Scientist: The target is UPF0102 protein RVIR1_12640 from Pseudomonadota: MALISKNLGKQAEDFAYRYLKAQGLCLITRNYACRLGEIDLIMQDKEMLVFVEVRYRQQHRFGHSLETVDAYKQTKLIKTAEYYLQSNPRFAEIPCRFDVLGISAGKPSSLLQKLRPSQHYPAQVEWLKNAFSR

The starting minibinder has 90 residues: GATARAKRRFLRIFRRLRRKARAQIGEPPAADDDEDDDASGDVTEADARALRRAYRRYIRLLRADGNPPALPALMFDYGYLKQYMLELLQ

Predicted structure:
Amino acid sequence: MALISKNLGKQAEDFAYRYLKAQGLCLITRNYACRLGEIDLIMQDKEMLVFVEVRYRQQHRFGHSLETVDAYKQTKLIKTAEYYLQSNPRFAEIPCRFDVLGISAGKPSSLLQKLRPSQHYPAQVEWLKNAFSR
Amino acid sequence: GATARAKRRFLRIFRRLRRKARAQIGEPPAADDDEDDDASGDVTEADARALRRAYRRYIRLLRADGNPPALPALMFDYGYLKQYMLELLQ
């Protein structure tokens, strides 16, 4: 039996959606795709449209900061988002931004936590608002 | 025409306020910032209102011109600076 979930990316995206919804953002669409690329989440934060890239990190890493989205991926995200806006004129006049949400599996943060194997540790979230510009 | 004038006014305000915001957080000026602009002092609520008014005028004129290629770029340029200003004014 495989011990690794085949849906880790979808699980991370589902968690990201619930996290952002709890922060007050409203869902516009998930898994938008076109010939130019894909966008994980398109959310609205009050009067701002937010294009979200979800990054899932391998678990049990302490002290690591969220890695930035590389220039190639940024270019694809920007082109895809611009295509989305041209295809959805109802969002005219709404300002836009790019966010990155990094999700890491929970892990023990102390020796005592490591010695209690039945404990569940909460996922760690790093939310980089306004992560890059076009 | 009216759209060209709105573009010039938005860009003037945008560049000035981007320089103010970057200076307030200790970042160097952007490569295309006008060095002659007065960017002294912190971003204010009046700055945010001026940027919003210039944005709303320009974006509406672009929208009225049909489906111009500048529309998404403007929405991102304004959103980027607006987010910084919101955080600085808290």
């Amino acid at each position: 039996m495989a011990l690794i979930s085949k849906n880790l990316g979808k699980q991370a995206e589902d968690f990201a959606y619930r996290y952002l919804k709890a922060q007050g953002l409203c869902l516009i669409t998930r898994n938008y795709a076109c010939r130019l690329g894909e966008i994980d989440l398109i959310m609205q934060d009050k009067e701002m449209l937010v294009f979200v890239e979800v990054r899932y990190r391998q678990q049990h890493r302490f002290g690591h900061s969220l890695e930035t989205v590389d220039a190639y991926k940024q270019t694809k995200l920007i082109k895809t988002a611009e295509y989305y806006l041209q295809s959805n004129p109802r969002f005219a006049e709404i300002p836009c931004r790019f966010d990155v949400l990094g999700i890491s599996a929970g892990k023990p943060s102390s020796l005592l936590q490591k010695l209690r194997p039945s404990q569940h540790y909460p996922a760690q979230v790093e939310w980089l608002k306004n992560a890059f510009s076009r | 025409g009216a759209t060209a004038r709105a573009k010039r006014r938005f860009l003037r305000i945008f560049r000035r306020l981007r320089r103010k915001a970057r200076a307030q957080i200790g970042e160097p000026p952007a490569a295309d910032d006008d060095e002659d602009d007065d960017a002294s002092g912190d971003v204010t609520e009046a700055d945010a209102r001026a940027l919003r008014r210039a944005y709303r005028r320009y974006i509406r004129l672009l929208r009225a011109d049909g489906n111009p290629p500048a529309l998404p770029a403007l929405m991102f340029d304004y959103g980027y600076l607006k987010q910084y200003m919101l955080e600085l004014l808290q």

Where do they meet?

Colleague: Binder helix 3 covers a hydrophobic patch formed by target F51, L85, C96 and F98, and reaches the target's tail, N130 to R134. Helix 2 meets the target loop around E93. All structures and binding effects here come from structure prediction, not from laboratory experiments. Each design is compared with its parent, the best so far.

Scientist: Take R60→K, Y78→F and Y84→F together. Binder Y78 rests on target P95, while R60 and Y84 graze target E93 and N130.

Colleague: That design ranks far lower, with no reliable placement on the target. The edits keep the charge and rings, so a hydroxyl or arginine's guanidinium may matter, but none can be singled out.

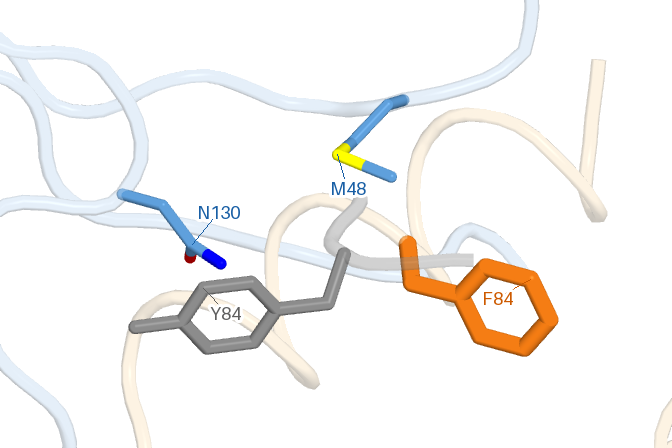
Y84→F on the parent's pose near M48 and N130, with the old side chain gray, the new orange and target residues blue. Here and below, any dashes link polar atoms that lie close in one sampled model; the description keeps to bonds found in a majority of the models.

Scientist: What about Q83→L? This helix 3 glutamine touches target M48, R97 and N130, hydrogen bonding to R97.

Colleague: It is expected to be a much weaker binder. Leucine still meets R97 and N130 but loses M48 and the hydrogen bond, suggesting the amide matters. Binder K82 also loses its salt bridge to target E47, and binder Y55 its packing against target E93.

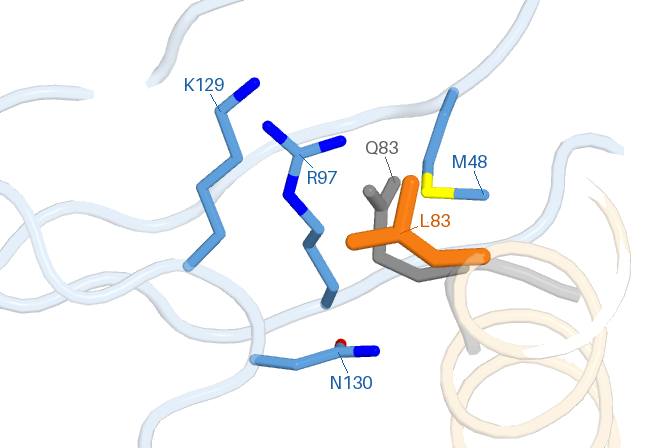
Q83→L among target M48, R97 and N130.

Scientist: And F76→T? The ring extends from helix 3 to target F51, L85, C96, F98 and R134.

Colleague: The predicted effect is strongly negative, and the binder's position becomes uncertain. Threonine is probably too small and polar to cover that patch.

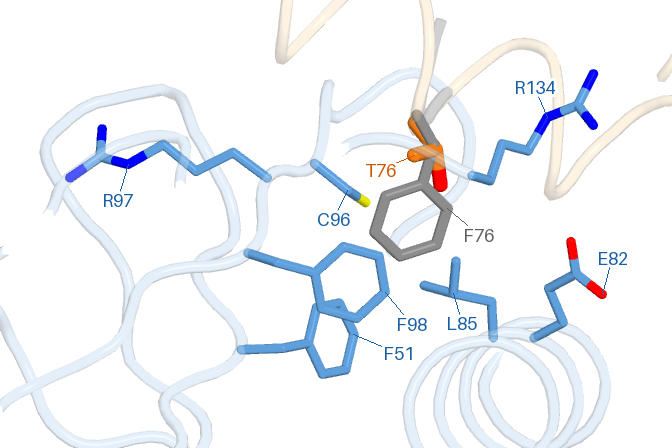
F76→T on the parent's pose, near target F51, L85 and F98.

Scientist: Suppose F76→Q puts a longer side chain on that patch.

Colleague: This also ranks far lower, without a convincing complex. An amide is likely a poor substitute for a flat, nonpolar ring.

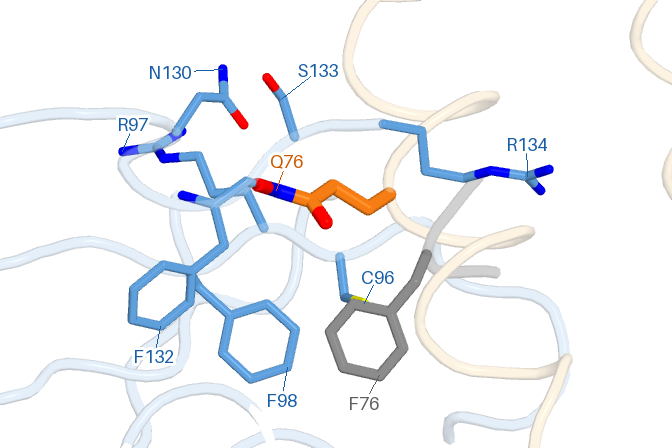
F76→Q with target C96, F98 and R134.

Scientist: How about R60→E, A73→E and E87→Y? Binder A73 touches target R134, while R60 and E87 brush target E93 and K129.

Colleague: Much weaker binding is expected, and no dependable arrangement emerges. The new glutamates might be repelled by target E93 and E82, though the edits aren't separated.

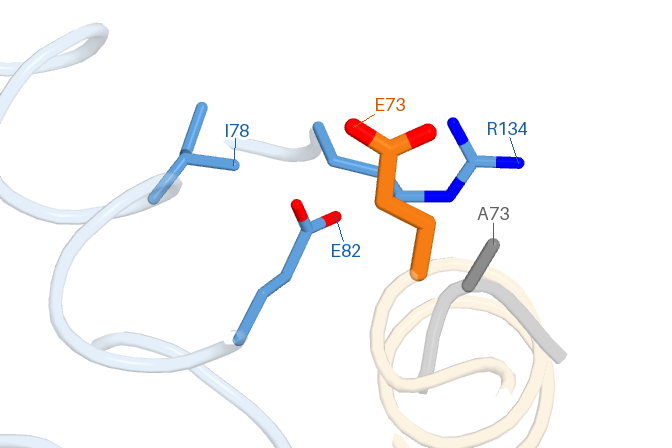
A73→E on the parent's pose, near target E82 and R134.

Scientist: Consider R52→E, F76→N and Y80→F. Binder R52 pairs with target E47, F76 covers the patch, and Y80 lies against target N130 and S133.

Colleague: The design ranks far lower and cannot be placed with confidence. Losing F76 could suffice, judging by its single edits, although reversing the charge opposite E47 may contribute.

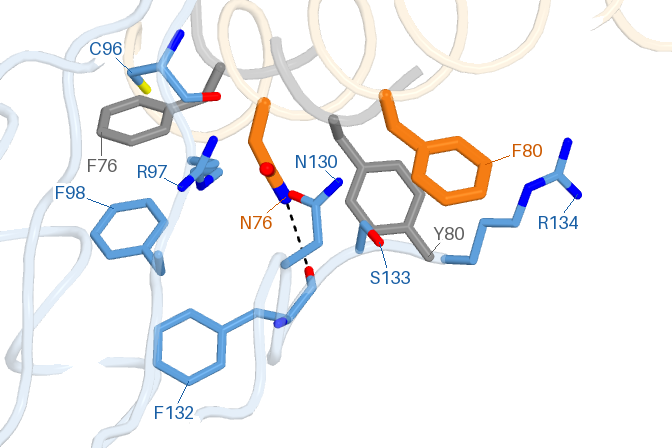
F76→N and Y80→F with target F98, N130 and S133.

Scientist: What does M75→Q do? This helix 3 methionine touches target L85, A92, I94 and C96, with a backbone-to-backbone hydrogen bond to C96.

Colleague: The predicted effect is positive, and this becomes the parent. Glutamine keeps the C96 bond and adds hydrogen bonds to the backbone of target F91, A92 and I94. Its amide apparently satisfies polar loop groups that methionine could only cover.

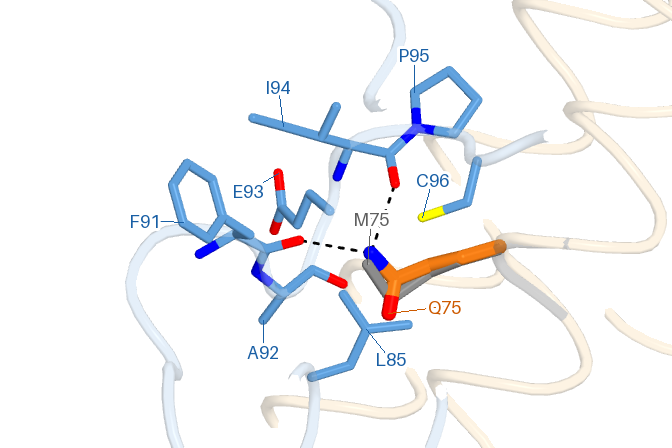
M75→Q beside target F91, A92, I94 and C96.

Scientist: With Q75 in place, what of I59→R, R63→E and D77→F? Binder I59 touches target E93, R63 touches target A92 and forms a salt bridge with E93, and D77 pairs with target R134.

Colleague: That ranks far below the parent, with no trustworthy docking. Removing the partners of both salt bridges is a plausible cause, but each edit's share is unknown.

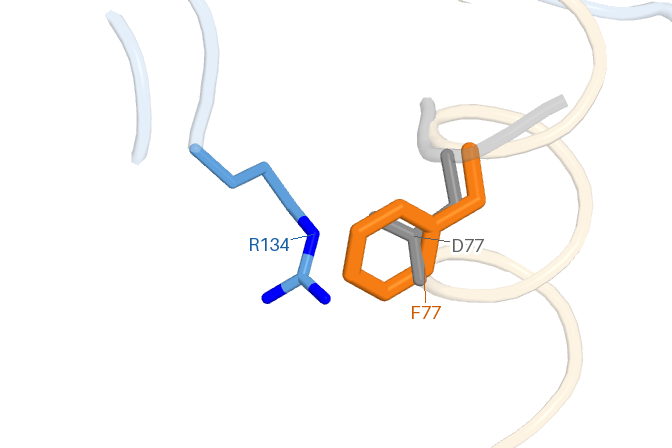
D77→F on the parent's pose, beside target R134.

Scientist: And Y55→M, I59→N and F76→V? Binder Y55 hydrogen bonds to target E93's backbone, I59 leans on E93, and F76 now also reaches target A81 and R97.

Colleague: The predicted effect is sharply negative, leaving the complex unresolved. Valine may be too small for the patch, but the helix 2 edits confound that reading.

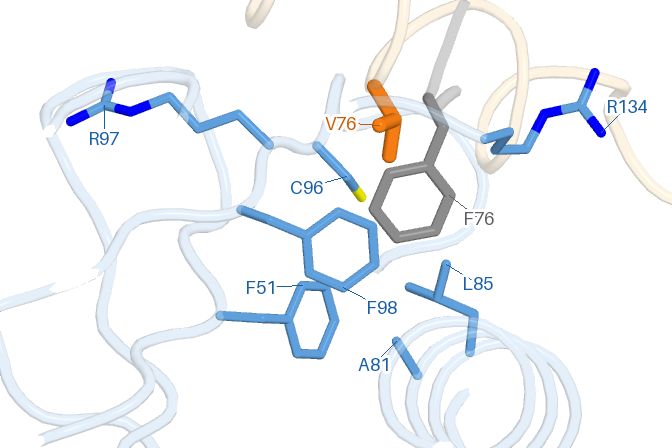
F76→V on the parent's pose, near target F51, A81 and F98.

Scientist: What if F76→E alone replaces the ring on the patch?

Colleague: It is expected to be a far weaker binder, with no settled position. Burying a carboxylate probably costs more than nearby target R134 could repay.

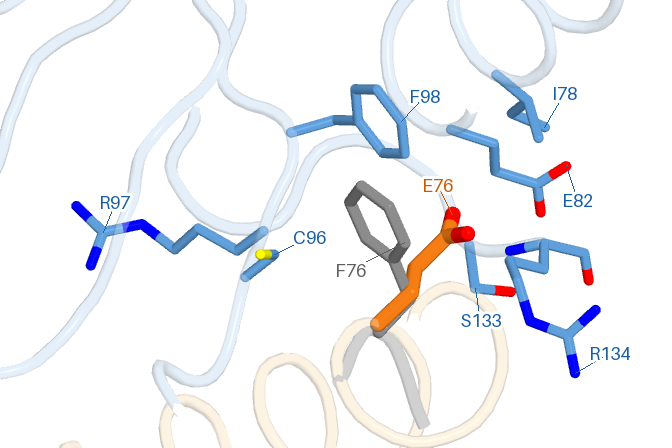
F76→E on the parent's pose, near target C96, F98 and R134.

Scientist: How does Y78→I fare, where the helix 3 tyrosine rests on target P95?

Colleague: It ranks much lower. Isoleucine still touches P95, so the contacts don't explain the drop. Perhaps an aromatic face fits against proline better.

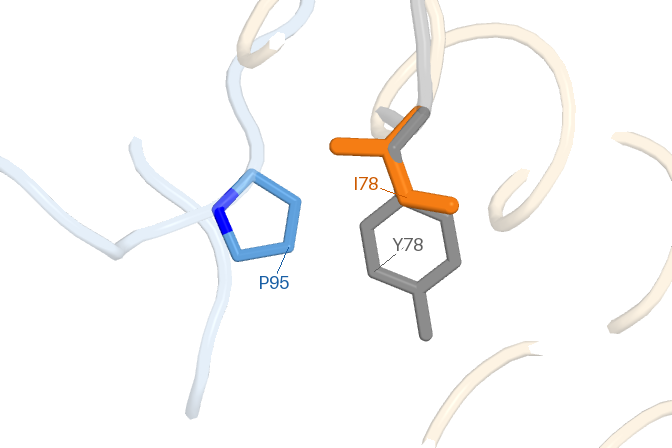
Y78→I beside target P95.

Scientist: And I59→A, shortening the helix 2 side chain against target E93?

Colleague: The predicted effect is large and negative, and the placement is unreliable. In this parent, isoleucine's bulk may help seat helix 2 against the loop.

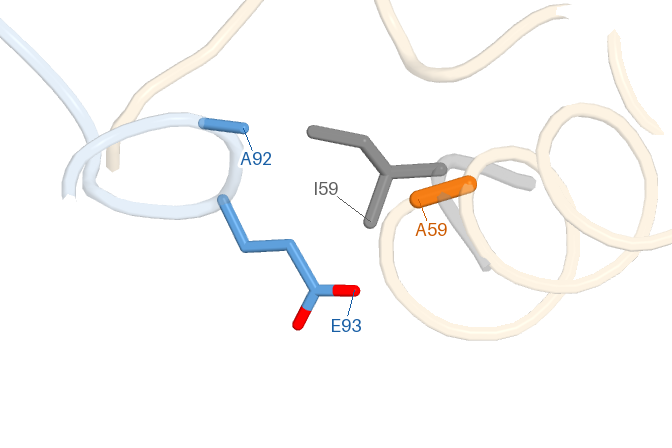
I59→A on the parent's pose, near target A92 and E93.

Scientist: Take Y80→S. This helix 3 tyrosine contacts target N130 and S133, and its backbone hydrogen bonds to N130.

Colleague: Binding is expected to be much weaker, with no clear bound arrangement. Serine could make the same backbone bond, so the missing ring is the likelier cause.

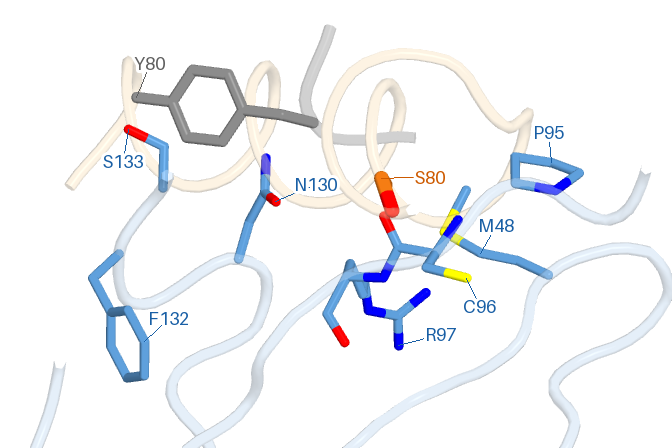
Y80→S on the parent's pose, near target N130, F132 and S133.

Scientist: What about Y55→N, at the hydrogen bond from helix 2 to target E93's backbone?

Colleague: This ranks far lower, and the binder's location is doubtful. Asparagine can hydrogen bond but probably lacks tyrosine's reach.

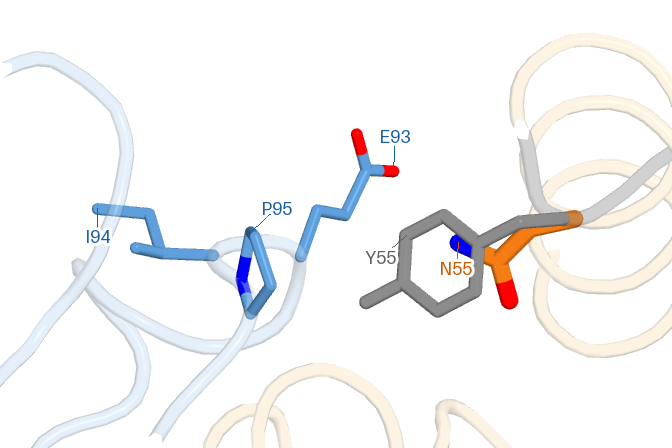
Y55→N on the parent's pose, near target E93, I94 and P95.

Scientist: Consider L71→V, D77→A and Y78→Q in helix 3. Binder L71 skims target A92, D77 pairs with target R134, and Y78 covers target P95.

Colleague: Their predicted effect is strongly negative, without a credible complex. Losing the ring would fit the Y78→I result, though the other edits may also count.

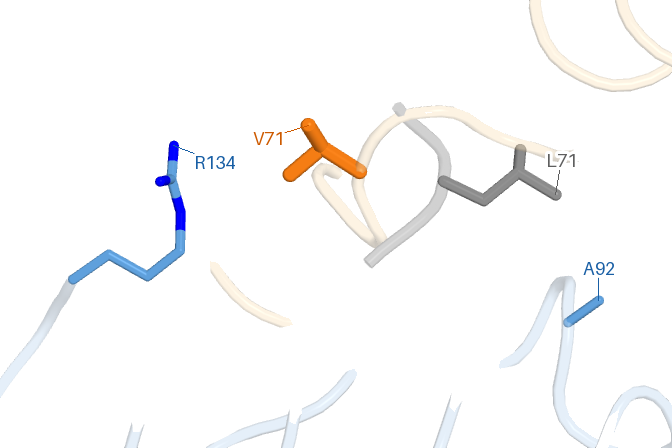
L71→V on the parent's pose, with target A92 and R134.

Scientist: And P72→L? This proline, early in helix 3, touches target E82 and L85.

Colleague: It is expected to be a stronger binder and becomes the parent. Leucine keeps those contacts and adds target Q86, so it may cover the target helix better. Binder R63 gains a hydrogen bond to target P89's backbone, while binder A73 loses packing against target R134, and Q75 against target L85 and C96.

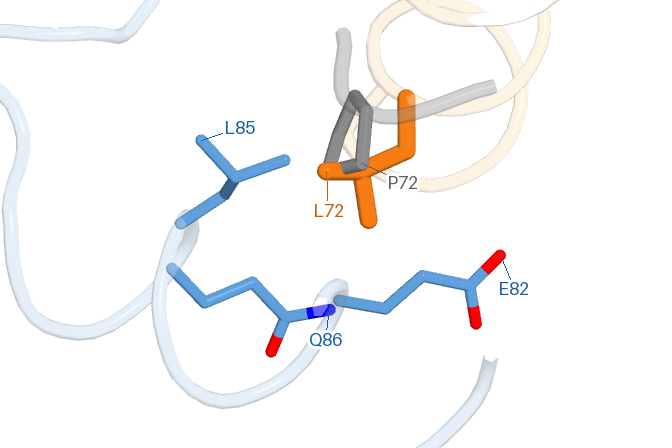
P72→L against target E82, L85 and Q86.

Scientist: From there, what of I59→A, L72→I and Y84→R? Binder I59 meets target E93, L72 spans target E82, L85 and Q86, and Y84 grazes target N130.

Colleague: The design ranks higher and is kept. All three positions retain their contacts. Binder L71 gains packing against target E93, and Q75 gains a bond to E93's backbone and packing against target I94. Binder R60 loses a salt bridge with E93, and R63 its P89 bond. No single edit can take the credit. Since I59→A alone ranks far lower in an earlier parent, its effect seems to depend on context.

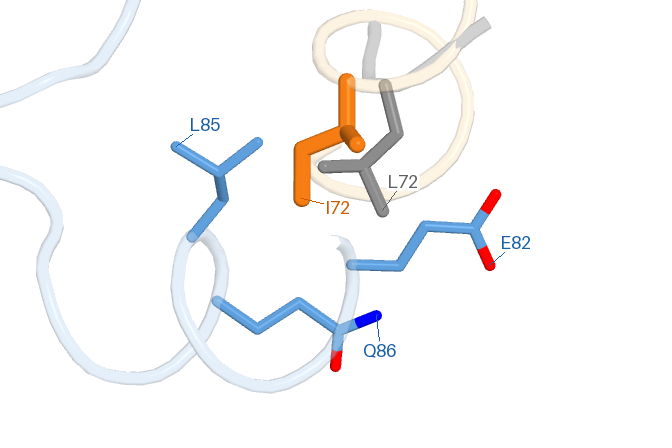
L72→I against target E82, L85 and Q86.

Scientist: Which design is best overall?

Colleague: That one, carrying I59→A, P72→I, M75→Q and Y84→R. It ranks far above the start, with a confidently predicted interface: GATARAKRRFLRIFRRLRRKARAQIGEPPAADDDEDDDASGDVTEADARALRRAYRRYARLLRADGNPPALIALQFDYGYLKQRMLELLQ

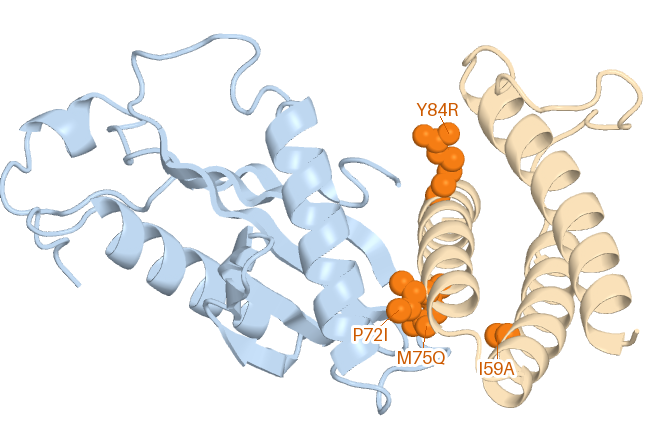
The final complex, with the target pale blue, the binder pale orange and side chains changed from the start as orange spheres.

Scientist: So what does this target want from a binder?

Colleague: The predictions favor phenylalanine at binder position 76 on the hydrophobic patch, glutamine at 75 bonding to the loop backbone, and leucine or isoleucine at 72 against the target helix. Around these, they favor keeping Y78 on target P95, Y80 along the tail, Q83 bonding to target R97, and Y55 and R63 engaging target E93, though R63 is never edited alone. They disfavor small, polar or charged replacements for F76, removing the rings at 55, 78 or 80, and leucine at 83. Alanine at 59 is tolerated only alongside other edits.